Substitutions in a nanobody against an ATP-dependent zinc protease

The target is an ATP-dependent zinc protease from Alteromonadales, possibly a single domain of it. Its site spans strands, loops and a little helix, mixing nonpolar and charged side chains.

Target sequence: MTQKKIVGAVEWCDLPALFITDLNVRVDTGAATSSLHVDNIEEIEVDEELWISFDIHPDIYNVDKVVRSKAKVEGQKRVKSSTATREKRYVIVTPIIMDGVEWEIQLTLTDRSEMTYMMLLGREAMSGRFIVDPEHDFLLTSKD

Starting nanobody: EVQLVESGGGLVQAGGSLRLSCVASGIQFNIDGIAWYRQPPGNERDWVATISRAIFQEADSVKGRFTVSRDNAKNTLYLQMNSLEPEDTATYYCWDGNQIIWGQGTLVTVSS

The two are predicted to dock like this:
Amino acid sequence: MTQKKIVGAVEWCDLPALFITDLNVRVDTGAATSSLHVDNIEEIEVDEELWISFDIHPDIYNVDKVVRSKAKVEGQKRVKSSTATREKRYVIVTPIIMDGVEWEIQLTLTDRSEMTYMMLLGREAMSGRFIVDPEHDFLLTSKD
Amino acid sequence: EVQLVESGGGLVQAGGSLRLSCVASGIQFNIDGIAWYRQPPGNERDWVATISRAIFQEADSVKGRFTVSRDNAKNTLYLQMNSLEPEDTATYYCWDGNQIIWGQGTLVTVSS
Repeated sequence: MTQKKIVGAVEWCDLPALFITDLNVRVDTGAATSSLHVDNIEEIEVDEELWISFDIHPDIYNVDKVVRSKAKVEGQKRVKSSTATREKRYVIVTPIIMDGVEWEIQLTLTDRSEMTYMMLLGREAMSGRFIVDPEHDFLLTSKD
Repeated sequence: EVQLVESGGGLVQAGGSLRLSCVASGIQFNIDGIAWYRQPPGNERDWVATISRAIFQEADSVKGRFTVSRDNAKNTLYLQMNSLEPEDTATYYCWDGNQIIWGQGTLVTVSS
């Protein structure tokens, strides 16, 4: 049996299929699925399948660092705003790496917001893997 | 546009090695990274490995067996596959952020 690892409220991750390394991720047990804030979403049809291309801003302190990525759309969510306007949110499946371990997660792509973290790690991604210690940050990351 | 073309596939026995090539052409090359994917027969494409600048990451299923190298003079990326297993049988593709359409790929068949 593999014991669950302890994670803090914030950790590091890589999204190698999206060409992102060293991304801060907020651990969010209140969310069913993980999310990533993106912008400049463009729909592309590839071989009769829906794909999207989008910009990722992996460093909130360096606004010039932009990574353009694309992924196959595996689902769509509709979010009703307070003005009764429906907003599209795309769902992709992509590998994540944390603490040298790789697995696939569902990732909901959202518009940029006023959040501190570009990525939230939800329960689907954590299931069977992690126990959360909300009092600390970066418990998976080796420092010194 | 950047166009990436795969080659070097073939039939190889389990435990063997094979080197795949991905040749880039066009007026733009994505310096942020290139990924390798594979599609086993009857299955979806799976991520295999990424090289981004100097950082190499690989899927756990191939960890320790595959390496990536680059020849900038030939605008070519290589995937060296060692200790091949029958489960590695798939069509292999290279991919970047600028490529819109998958190529034909290159078929690798690993026999037991």

Every structure and binding effect here is computed, not measured. Numbering is sequential along each chain, and residues are the nanobody's unless marked as the target's.

Initially, framework Trp47 and CDR2 cover target Pro16, Ala35 and Thr50 meet target Phe19, and CDR3 runs beside target Lys70. Each design modifies the reference, the best design so far, beginning with this nanobody.

Problem: Would Gly33Val, Ala35Leu and Trp95Gln make the nanobody bind any differently?

Solution: Yes, far more weakly, by prediction. In the reference, Gly33 and Ala35 sit by target Phe19, and Trp95 rests on target Trp51 and Lys70. The variant cannot be placed reliably, so crowding and lost aromatic packing are only possible causes.

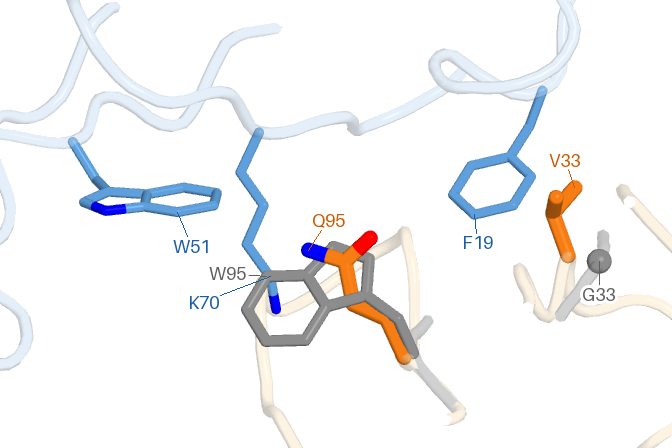
Gly33Val and Trp95Gln are overlaid near target Phe19, Trp51 and Lys70, with old side chains gray, new ones orange and target residues blue. Each close-up shows one of several predicted models, with close polar atoms joined by dashes; the text goes by what most predictions agree on, which may be fewer bonds.

Problem: Is the design with Gly33Leu, Ala35Arg and Ile100Arg an improvement or a regression?

Solution: A large predicted regression, with no dependable pose. Ala35 and Ile100 ordinarily contact target Phe19 and Ile44, respectively, nonpolar partners that may suit charged arginine poorly.

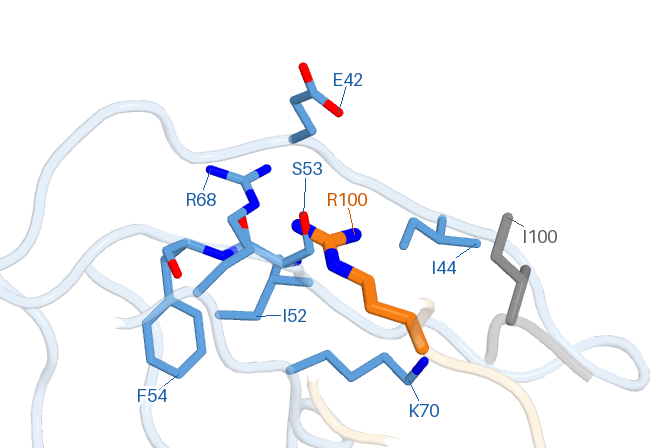
Ile100Arg is overlaid near target Ile44, Arg68 and Lys70.

Problem: Is binding gained or reduced with Ile55Glu, Ala59Lys and Asp96Tyr?

Solution: Neither; predicted binding is about unchanged, and the reference stays. Position 55 trades packing on target Thr21 for like-charge proximity to target Asp14 and Asp22. Lys59 still grazes target Glu102, Tyr96 makes no lasting contact, and Gly97 loses its hydrogen bond to target Lys70. These contacts do not explain the tolerance.

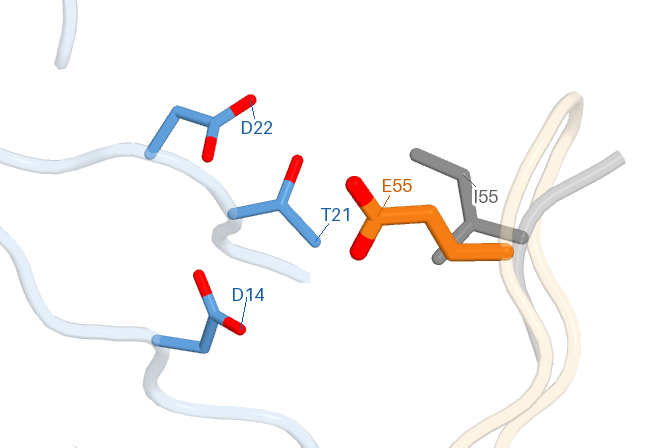
Ile55Glu is shown with target Asp14, Thr21 and Asp22.

Problem: Would Ala35Ile, Ala59Pro and Asp96Tyr give me a better binder?

Solution: No, a much worse one is predicted, with no clear placement. Since Asp96Tyr is tolerated in the previous design, suspicion falls on branched Ile35 crowding target Phe19, or Pro59 constraining the backbone near target Glu102.

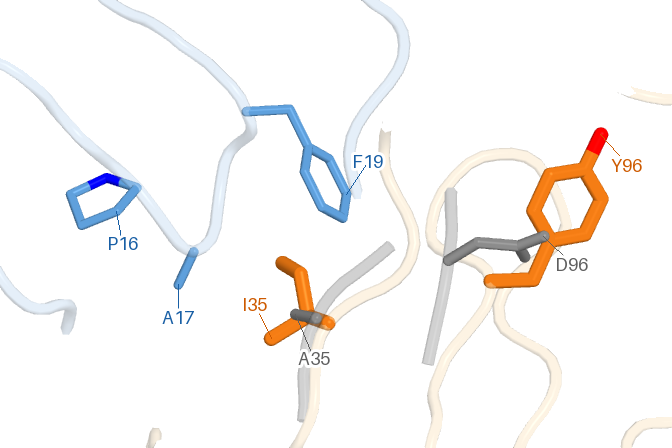
Ala35Ile and Asp96Tyr are overlaid near target Pro16, Ala17 and Phe19.

Problem: Can I order Gly33Phe, Ile55Leu and Asp96Tyr without losing binding?

Solution: No, binding is expected to drop sharply, and the pose is uncertain. Positions 55 and 96 have already tolerated change, so the likelier problem is a large ring replacing Gly33 beside target Phe19.

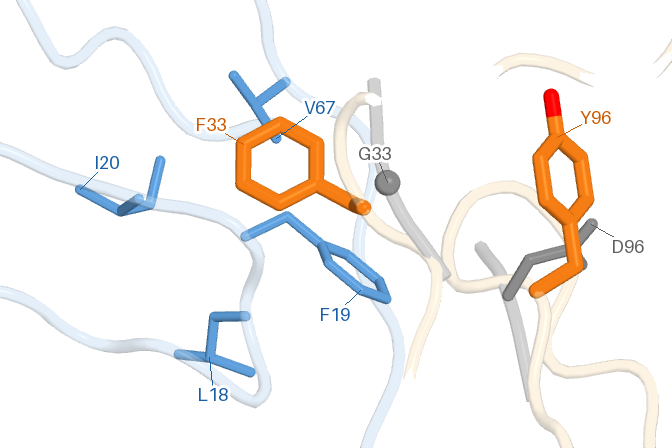
Gly33Phe and Asp96Tyr are overlaid near target Leu18, Phe19 and Ile20.

Problem: Would Thr50Gln with Ile101Thr bind any differently from the reference?

Solution: Yes, much more weakly in the prediction, which finds no reliable arrangement. Thr50 hydrogen-bonds to the backbone of target Pro16 and fits against target Phe19, whereas Ile101 has no steady partner. The longer glutamine may spoil that fit.

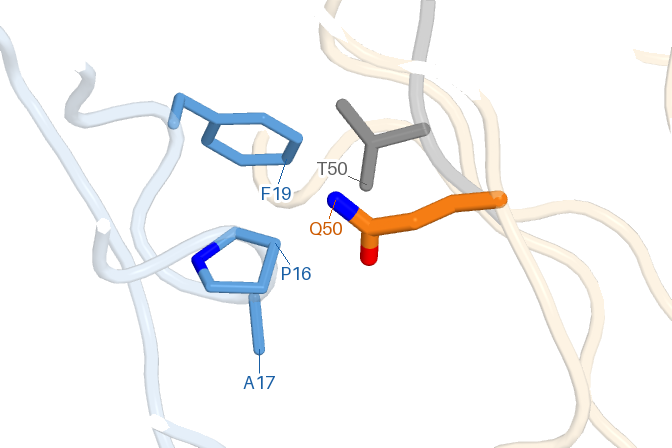
Thr50Gln is shown with target Pro16, Ala17 and Phe19.

Problem: Is Ala59Tyr with Gly97Glu an improvement or a regression?

Solution: A large computed regression. In the reference, Ala59 skims target Glu102 and the Gly97 backbone hydrogen-bonds to target Lys70. Added bulk or charge could disturb either spot, but without a trustworthy pose the cause stays open.

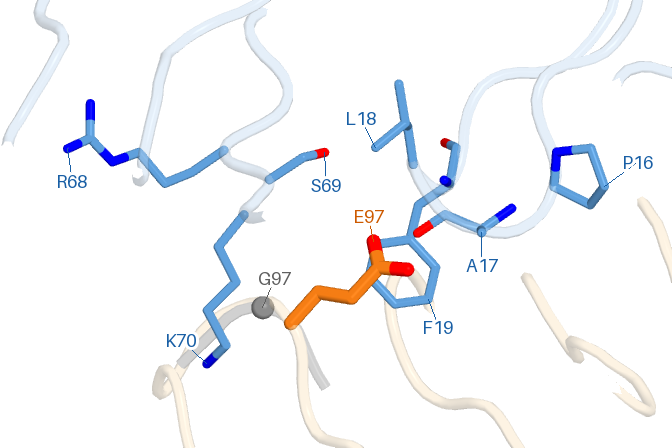
Gly97Glu is overlaid near target Phe19, Arg68 and Lys70.

Problem: Is binding gained or reduced with Ile34Phe and Ser52Leu?

Solution: Gained, by prediction, and this design becomes the reference. Ser52 has no steady partner, but Leu52 lies against target Phe19, while position 34 only brushes that ring before and after. The new hydrophobic contact plausibly helps, although neither substitution is tested alone.

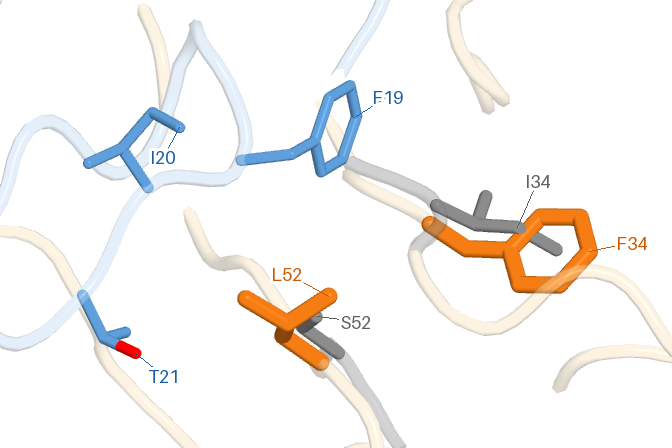
Ser52Leu and Ile34Phe are shown with target Phe19, Ile20 and Thr21.

Problem: Would Gln57Phe give me a better binder?

Solution: Yes, a far better one is predicted, and it becomes the reference. This CDR2 position gives up a hydrogen bond to target Asp14 but still packs against target Asp14, Pro16 and Ile97. A broad ring probably suits the nonpolar proline and isoleucine better than an amide does. Elsewhere, Gln99 gains a backbone hydrogen bond to target Lys70, and Ile100 and Ile101 engage target Asp47.

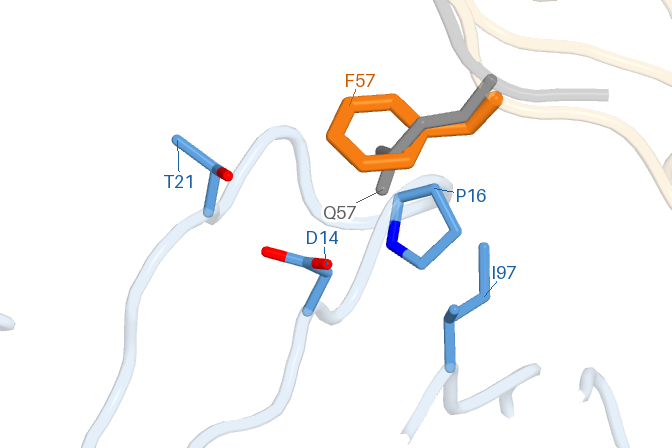
Gln57Phe is shown with target Asp14, Pro16 and Ile97.

Problem: Can I order Gly97Asn without losing binding?

Solution: Yes, modelled binding holds steady, though the substitution is not kept. Asn97 retains the backbone bond to target Lys70, reaches target Phe19 and hydrogen-bonds to the backbone of target Arg68. Ile100 and Ile101 release target Asp47, perhaps cancelling those gains.

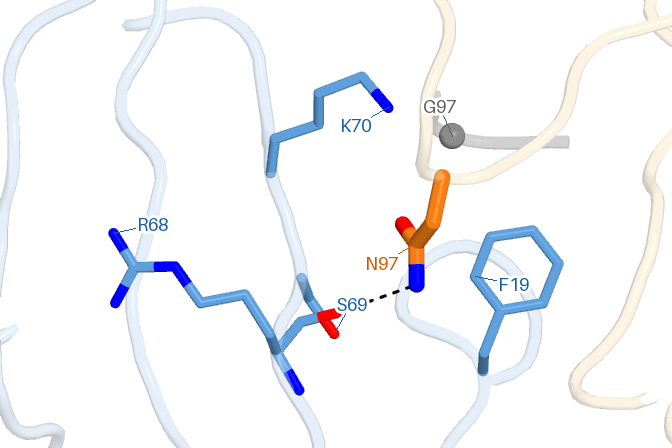
Gly97Asn is shown with target Phe19, Arg68 and Lys70.

Problem: Would Gly33Asp, Gly97Arg and Ile101Leu change how the nanobody binds?

Solution: Yes, predicted binding is far weaker. Asp33 and Arg97 both press on target Phe19, and Arg97 also meets target Arg68, while positions 100 and 101 lose target Asp47. Placing charges against a nonpolar ring may cost more than the added contact returns.

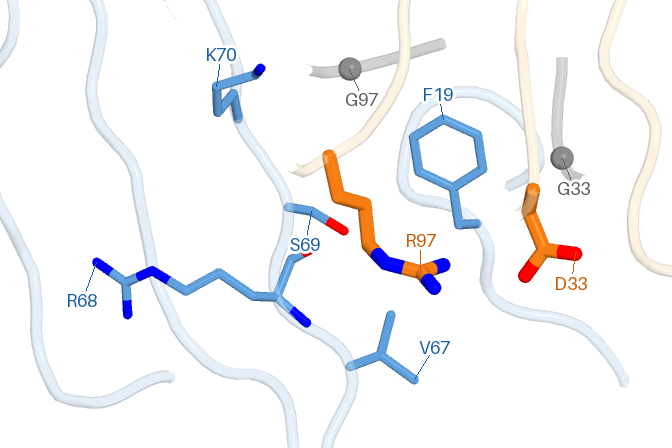
Gly97Arg and Gly33Asp are shown with target Phe19, Arg68 and Lys70.

Problem: Is Gln99Trp with Ile100Lys an improvement or a regression?

Solution: A severe predicted regression, leaving the pose unresolved. Gln99 and Ile100 bond through their backbones to target Lys70 and Asp47, respectively. A bulky ring, or a positive charge near that lysine, might displace CDR3.

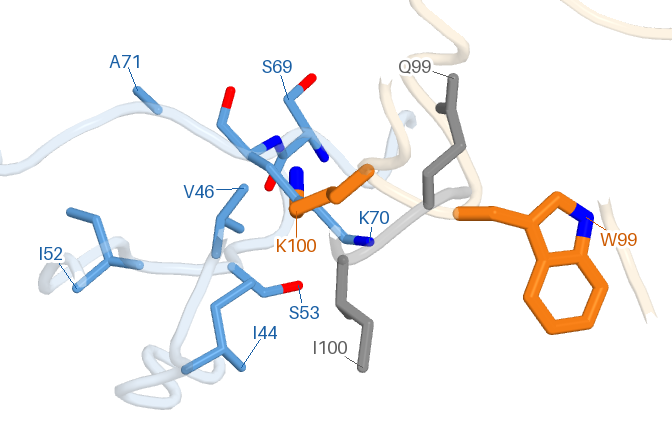
Ile100Lys and Gln99Trp are overlaid near target Ile44, Val46 and Lys70.

Problem: Is binding gained or reduced with Gly33Ser, Thr50Ala and Ile55Val?

Solution: Greatly reduced, as computed. Ala50 lacks the hydroxyl that bonds to the backbone of target Pro16 and loses most of threonine's packing. Ser33 now leans on target Phe19, and Val55 loses a faint contact with target Thr21. Removing Thr50 is a plausible cause, but is not isolated.

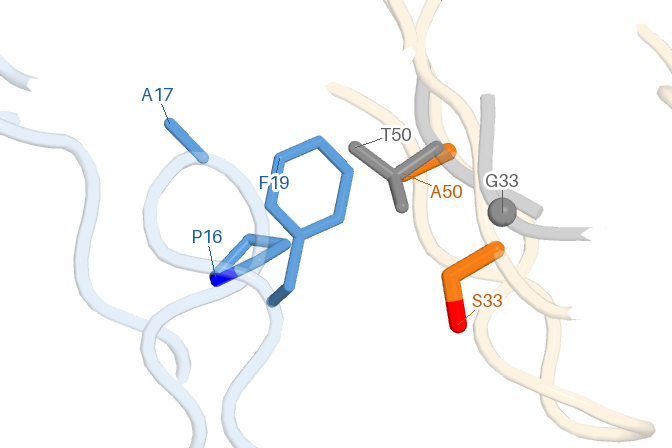
Thr50Ala and Gly33Ser are shown with target Pro16, Ala17 and Phe19.

Problem: Would Phe57Thr with Asp96Gly give me a better binder?

Solution: No, a far worse one is expected. Thr57 keeps target Pro16 and Ile97 but no longer reaches target Asp14, and residues 100 to 102 lose target Asp47. Position 96 stays peripheral. The smaller threonine probably covers less surface, and glycine may loosen CDR3.

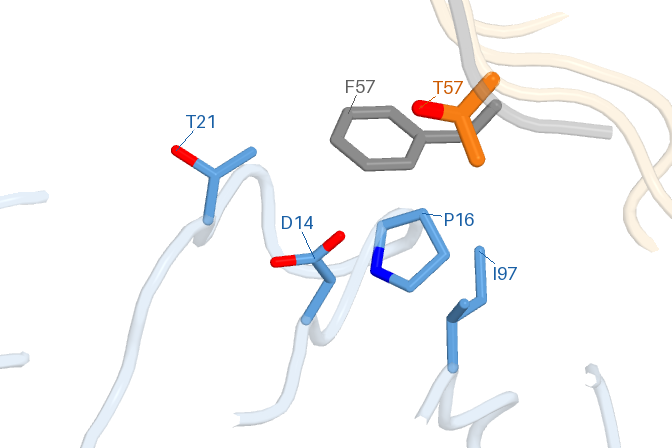
Phe57Thr is shown with target Asp14, Pro16 and Ile97.

Problem: Can I order Gly33Ala, Leu52Phe and Phe57Tyr without losing binding?

Solution: No, predicted binding falls steeply. Phe52 and Tyr57 keep their predecessors' partners, Tyr57 adds target Thr21, and Ala33 settles against target Phe19. However, Asp60 and Gln99 lose hydrogen bonds to target Glu102 and Lys70, respectively, suggesting that extra bulk disturbs the wider fit.

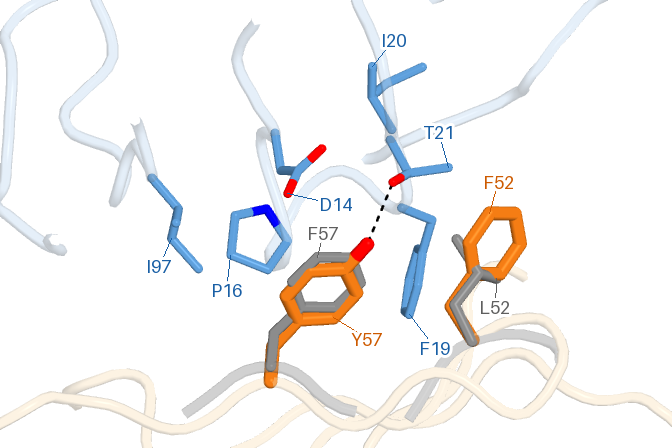
Phe57Tyr and Leu52Phe are shown with target Asp14, Pro16, Phe19 and Thr21.

Problem: Would Glu58Tyr, Gly97Asn and Ile100Ala make the nanobody bind any differently?

Solution: Yes, more strongly by prediction, making this the reference. Asn97 adds packing on target Phe19 and hydrogen bonds to the backbones of target Arg68 and Lys70. Position 100 loses its bond to target Asp47, and Tyr58 has no stable contact. Gly97Asn alone is neutral, so its companions presumably matter, perhaps by removing the negative charge of Glu58 near target Glu102 or letting CDR3 settle.

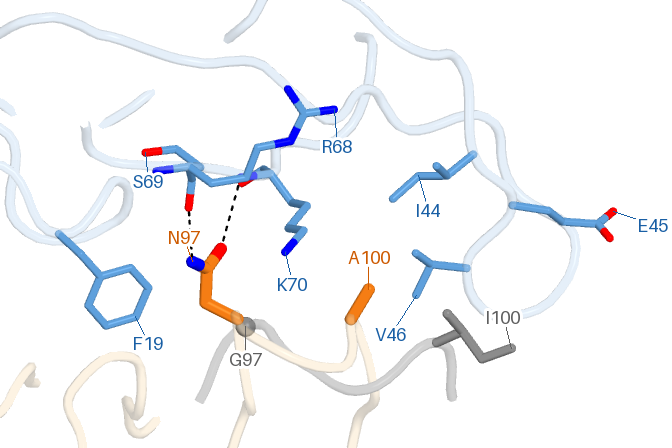
Gly97Asn and Ile100Ala are shown with target Phe19, Ile44, Arg68 and Lys70.

Problem: Is the design with Ile55Tyr, Phe57Val and Ala100Gln an improvement or a regression?

Solution: A large modelled regression. Two marginal positions gain hydrogen bonds, Tyr55 to target Asp14 and Gln100 to the backbone of target Arg68. Yet the nanobody shifts, position 57 loses target Asp14, and Trp47 leaves target Pro16 and Glu102. The new bonds apparently cannot replace that packing.

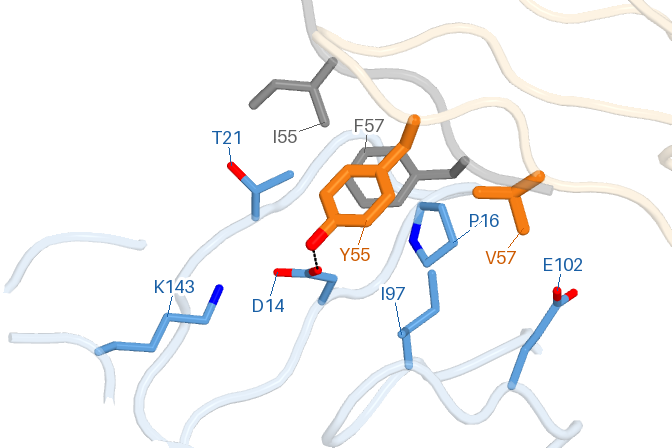
Phe57Val and Ile55Tyr are shown with target Asp14, Pro16, Ile97 and Glu102.

Problem: Is binding gained or reduced with Leu52Met?

Solution: Neither; predicted binding is on par, and the reference stays. Methionine keeps leucine's contact with target Phe19 but not target Thr21, suggesting that the ring is the more important partner.

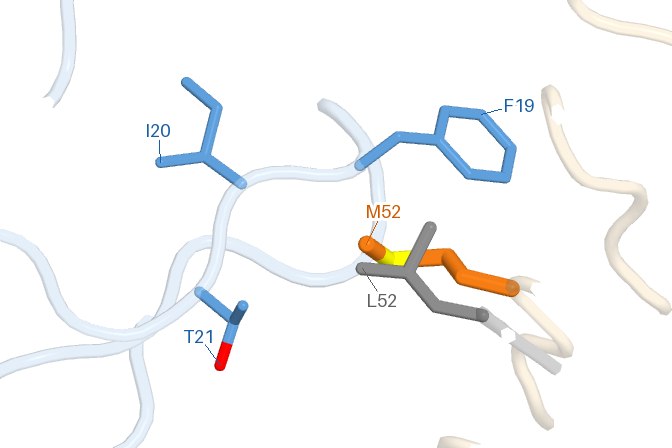
Leu52Met is shown with target Phe19, Ile20 and Thr21.

The best design carries Ile34Phe, Ser52Leu, Gln57Phe, Glu58Tyr, Gly97Asn and Ile100Ala, and is predicted to bind far better than the start.

Final sequence: EVQLVESGGGLVQAGGSLRLSCVASGIQFNIDGFAWYRQPPGNERDWVATILRAIFFYADSVKGRFTVSRDNAKNTLYLQMNSLEPEDTATYYCWDNNQAIWGQGTLVTVSS

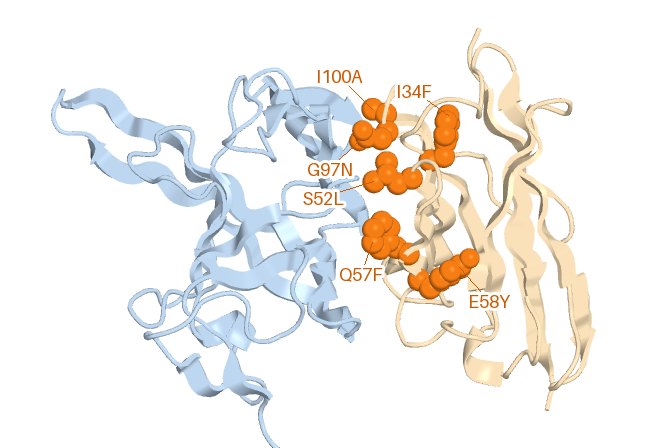
The final complex shows the target in pale blue, the nanobody in pale orange and the substituted side chains as orange spheres.

The predictions favor closely fitted nonpolar cover over target Pro16, Phe19 and Ile97. Phenylalanine at 57 has the clearest support, and leucine or methionine serves at 52. Trp47 and hydrogen-bonding Thr50 hold target Pro16, Trp95 and Trp102 meet target Trp51, and Asp60 and Lys63 bond to the target backbone. Asn97 does too, but a gain appears only alongside Tyr58 and Ala100.

The predictions disfavor enlarging Gly33 or Ala35, replacing Thr50 or Phe57, and putting charges at 97 or positive charges at 100, although each warning rests on combined substitutions. They favor keeping the existing fit over adding contacts at its expense.